# Fitting a helical minibinder to the strands of PagL

The target was the lipid A 3-O-deacylase PagL from Jannaschia helgolandensis: MLRISSRPGRLSGFRPLAIAVSAILALSNAAPAQELAFSLGVRETDGNRDAELYVRRMEDERALGLSLVYGAAITDAGAVWAGVGLAGRIETSSGWFVGGSFMPGAYSRGDGPDLGHTLQFRTDVEAGIQLGSSSQISIGLDHTSNGGLGDSNPGSNSIFLRYSVGLR

The starting design was an 82-residue minibinder: LSAKGIIEIFLSILETPLAETDDPQEKKALQMMANATRELIEIVEEADDEKDEETSKKMMAAMKKAHPLFAAEFKKAAEEDQ

The binder's three helices lay across a largely hydrophobic stretch of PagL's strands, including Phe38, Leu40, Val42, Ile137, Ile139, Ile159, Leu161 and Tyr163. Polar target residues such as Arg49, Asp76 and Ser135 bordered the site.

Every structure and binding verdict here came from computation, not measurement. Each mutant was made from the running best, initially the starting design.

## The target's loops and the strands beside them

The first mutant changed binder aspartate 23, a loop residue that grazed target Gly132, to glutamate. Set against the running best, it was predicted to be an equivalent binder and was not kept. Glu23 found no lasting partner, suggesting that the extra reach offered little.

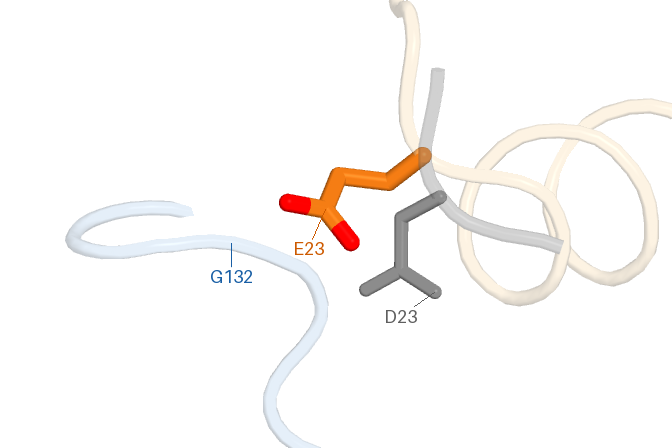
Aspartate 23 to glutamate near target Gly132, with the old side chain in gray, the new one in orange and the target in blue. The close-ups each come from a single predicted structure, whose polar contacts are dashed; the discussion ignores those that don't recur across predictions.

Next came serine 56 to asparagine and phenylalanine 74 to serine, both in the binder's third helix. Ser56 had rested against target Arg49, and Phe74 had covered target Ala127, Gly128 and Ile129. With these changes, predicted binding was worse, and both were dropped. Asn56 hydrogen-bonded to Arg49, but Ser74 held no steady contact and the binder shifted. Losing the aromatic ring was the likelier cause, though neither change was tested alone.

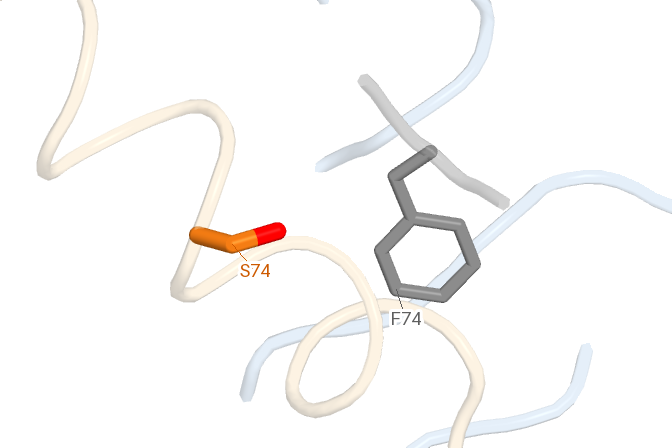
Phenylalanine 74 to serine, with the old binder superimposed on the new pose.

Another mutant combined proline 17 to isoleucine in the first helix with glutamate 26 to arginine in the second. Pro17 had touched target Tyr163, while Glu26 had leaned on target Leu131 and hydrogen-bonded to Ser135. For modelled binding, the pair was very harmful and was discarded. The binder could no longer be placed reliably. Arginine may have disrupted the hydrogen bond, or replacing proline may have altered the helix.

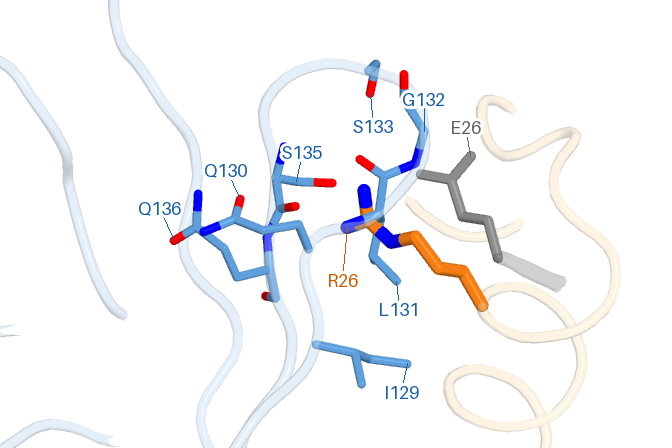
Glutamate 26 to arginine, overlaid on the earlier pose near target Leu131, Ser133 and Ser135.

## Around the first helix

Binder phenylalanine 10, whose ring lay against target Phe38, Ser39, Leu40 and Leu161, was changed to valine. Relative to the running best, this made a far poorer predicted binder, so phenylalanine stayed. No dependable bound arrangement emerged. Valine was probably too short to span those strands, and it is also less comfortable in a helix.

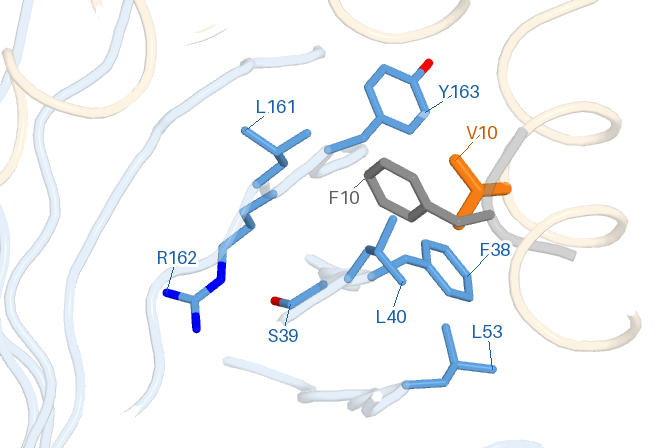
Phenylalanine 10 to valine, overlaid on the earlier pose among target Phe38, Leu40 and Leu161.

At the binder's N-terminus, leucine 1, which touched target Ile74, became isoleucine. This mutant was predicted to associate with PagL more readily, and it became the running best. Ile1 settled against target Asp76, while binder Ala77 lost a backbone hydrogen bond to target Ser94. These contacts did not clearly explain the gain.

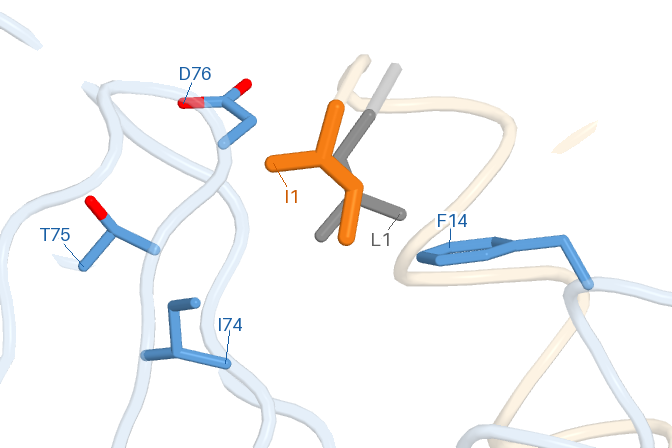
Leucine 1 to isoleucine beside target Phe14, Ile74, Thr75 and Asp76.

## Along the second helix

Isoleucine 1 to methionine was then paired with glutamate 26 to arginine. Ile1 had contacted target Asp76, and Glu26, still against target Leu131, now hydrogen-bonded to Ser133 as well as Ser135. Compared with the running best, the mutant was a far weaker binder in the prediction and was rejected. It had no convincing position on the target. Arg26 was common to both double mutants with this result, suggesting that the serines suited a hydrogen-bond acceptor, although that change was never isolated.

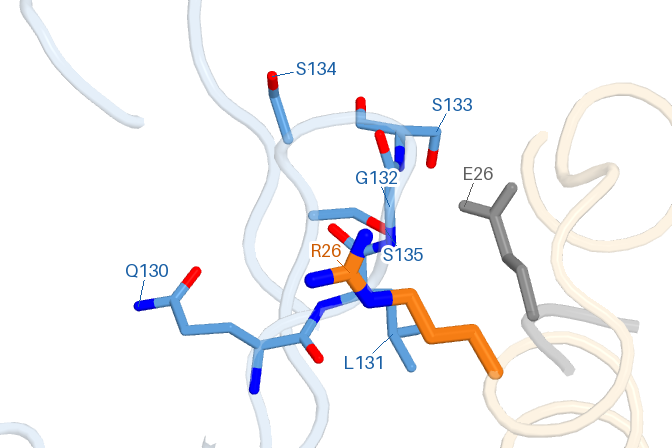
Glutamate 26 to arginine, superimposed on the earlier pose beside target residues Gln130 through Ser135.

The binder's leucine 40, which happened to sit against the target's own Leu40, was changed to isoleucine. Computed binding was much worse, and leucine was retained. Ile40 only brushed its partner. Moving the branch nearer the backbone may have spoiled the fit or strained the helix, despite the unchanged size.

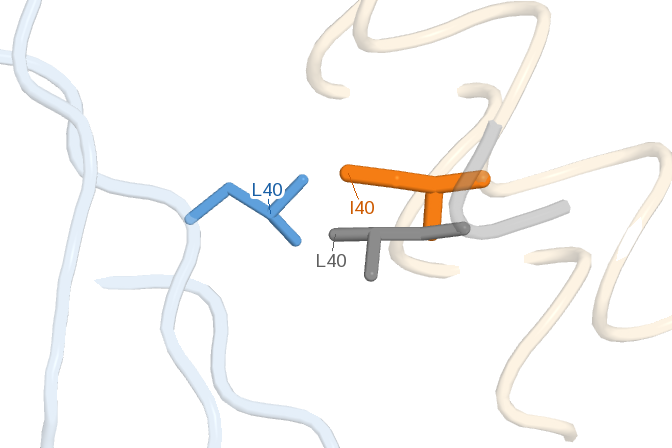
Binder leucine 40 to isoleucine opposite target Leu40.

Alanine 29 to leucine came together with lysine 75 to alanine in the third helix. Ala29 had met target Leu131 and Ile137, while Lys75 had skimmed target Trp96. For predicted binding, the pair was highly beneficial, and this mutant became the running best.

Leu29 pressed against Ile137, and Ala75 had no persistent contact. Binder Gln25, Leu30 and Phe74 picked up target Leu131, Ile137 and Ile139 respectively, though Phe74 left Trp96. The larger leucine plausibly filled out the hydrophobic interface, but the credit belongs to the two changes together.

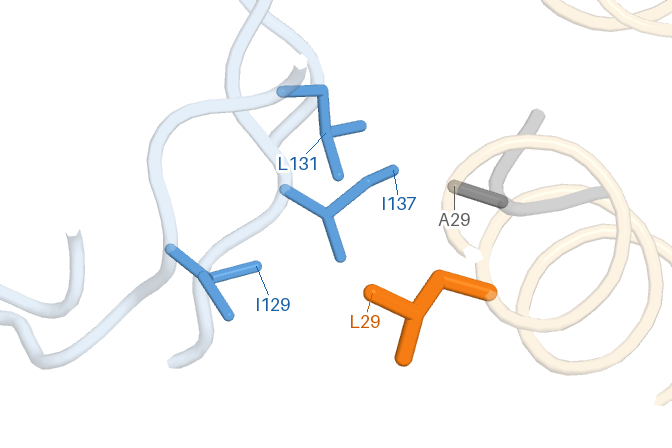
Alanine 29 to leucine near target Ile129, Leu131 and Ile137.

## The patch around target Phe38 and Tyr163

Binder phenylalanine 10, by now touching target Leu53 along with Phe38, Ser39, Leu40 and Leu161, was changed to tyrosine. This left the design an equivalent predicted binder, and the running best stood. Tyr10 hydrogen-bonded to the backbone of target Phe38, Leu161 and Tyr163. The cost of burying a hydroxyl, or contacts lost at binder Glu26 and Leu40, may have offset those bonds.

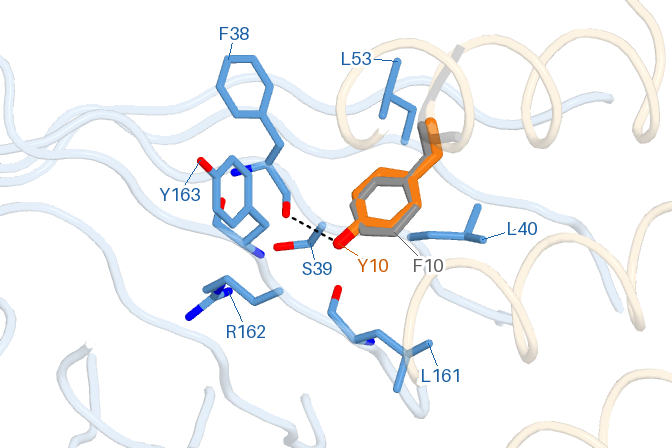
Phenylalanine 10 to tyrosine among target Phe38, Leu40, Leu161 and Tyr163.

Phenylalanine 10 to tyrosine, on that same patch, was next combined with proline 17 to alanine, where the proline had met target Tyr163. The mutant was expected to associate about as readily as the running best and was set aside. Tyr10 made the same backbone bonds and Ala17 still reached Tyr163, so the proline ring seemed dispensable.

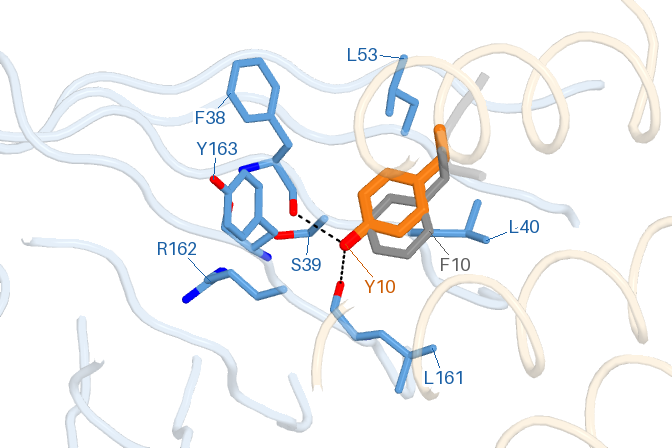
Phenylalanine 10 to tyrosine in the Ala17 mutant, with target Phe38, Leu53 and Tyr163.

## The third helix and its neighbors

Binder lysine 57, in only glancing contact with target Arg49, became aspartate. Against the running best, this was modelled as a comparable binder and was not adopted. Asp57 formed a salt bridge with Arg49. Water competes for charges at an interface's edge, which may explain the lack of benefit.

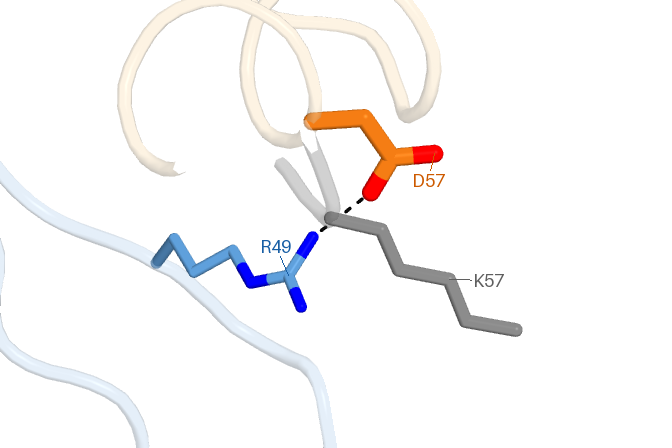
Lysine 57 to aspartate beside target Arg49.

Binder histidine 67 was changed to methionine. It had touched target Ile139, Gly140 and Ile159 and hydrogen-bonded to the Phe160 backbone. Predicted binding was essentially unaffected, and histidine stayed. Met67 kept both isoleucine contacts without the hydrogen bond, suggesting that nonpolar packing could serve equally well.

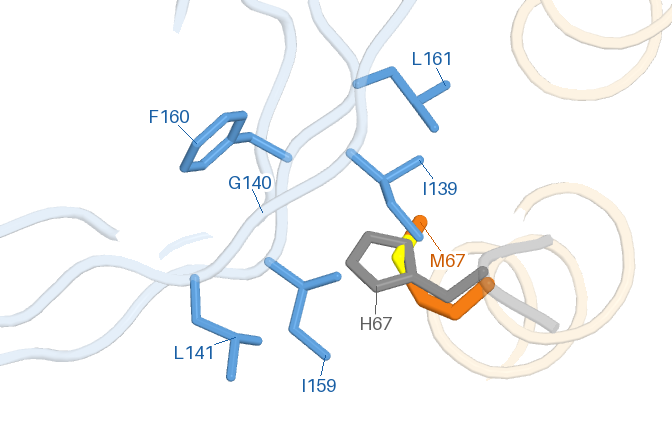
Histidine 67 to methionine near target Ile139, Ile159 and Phe160.

Phenylalanine 10 to tyrosine and lysine 57 to aspartate were then joined, replacing the ring on the target's Phe38 patch and the lysine near target Arg49. For computed binding, the combination was inconsequential and was not carried forward. The backbone hydrogen bonds and salt bridge both reappeared, perhaps again only repaying the cost of shedding water.

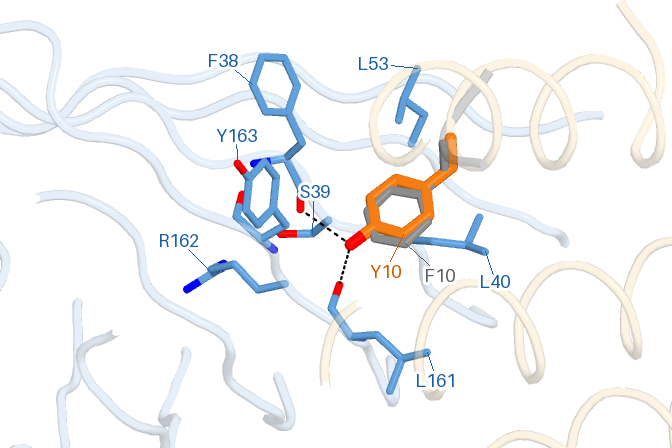
Phenylalanine 10 to tyrosine in the Asp57 mutant, with target Phe38, Leu161 and Tyr163.

Proline 17 to alanine and histidine 67 to methionine altered the residues facing target Tyr163 and the Ile139 and Ile159 pair, respectively. Together they gave a predicted binder on a par with the running best, which remained in place. Ala17 held on to Tyr163, and Met67 added target Leu141. Contacts elsewhere came and went, possibly cancelling out.

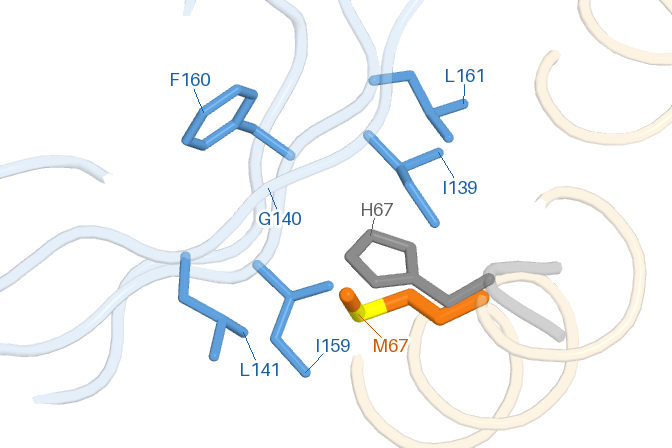
Histidine 67 to methionine in the Ala17 mutant, with target Ile139, Leu141 and Ile159.

Binder serine 56, resting on target Arg49, was changed to glycine. The mutant was predicted to associate about as readily as the running best and did not replace it. Gly56 scarcely reached Arg49, implying that the serine's contact had contributed little.

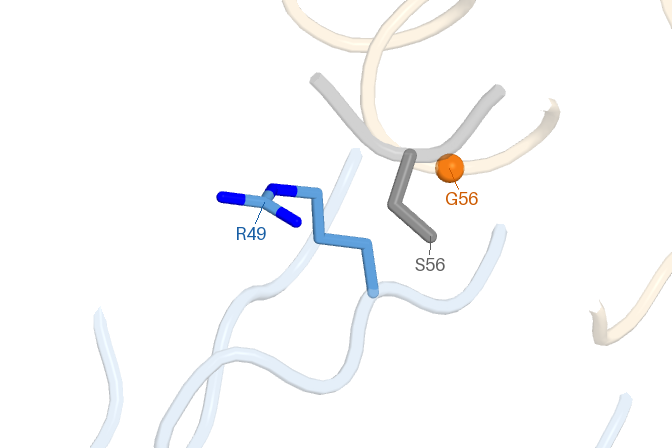
Serine 56 to glycine beside target Arg49.

## The whole interface

The overall best design carried leucine 1 to isoleucine, alanine 29 to leucine and lysine 75 to alanine. It was predicted to bind far better than the start, with a confidently modelled interface.

Its sequence was: ISAKGIIEIFLSILETPLAETDDPQEKKLLQMMANATRELIEIVEEADDEKDEETSKKMMAAMKKAHPLFAAEFAKAAEEDQ

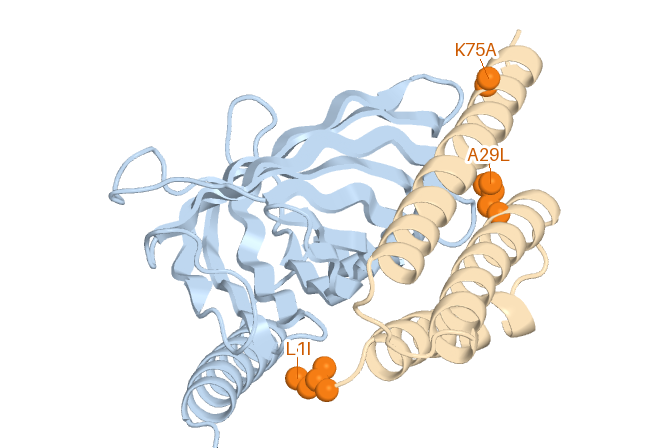
The final complex, with PagL in pale blue, the binder in pale orange and side chains that differ from the start as orange spheres.

The predictions favored well-fitted hydrophobic side chains across PagL's strands. On the binder, that meant an aromatic ring at position 10, leucine at 40, isoleucine over leucine at 1, Leu29 together with Ala75, and probably a large nonpolar residue at 74. Binder Ile6, Met33, Met60, Met63 and Phe70 also made broad contact but were never varied.

Among polar residues, binder Glu26 looked worth keeping beside the target's serines, whereas new hydrogen bonds at position 10 and a salt bridge at 57 brought no predicted gain. Ala17, Gly56 and Met67 were tolerated. The predictions argued against valine at 10 and isoleucine at 40 and, less certainly because they came only in pairs, against arginine at 26 and serine at 74.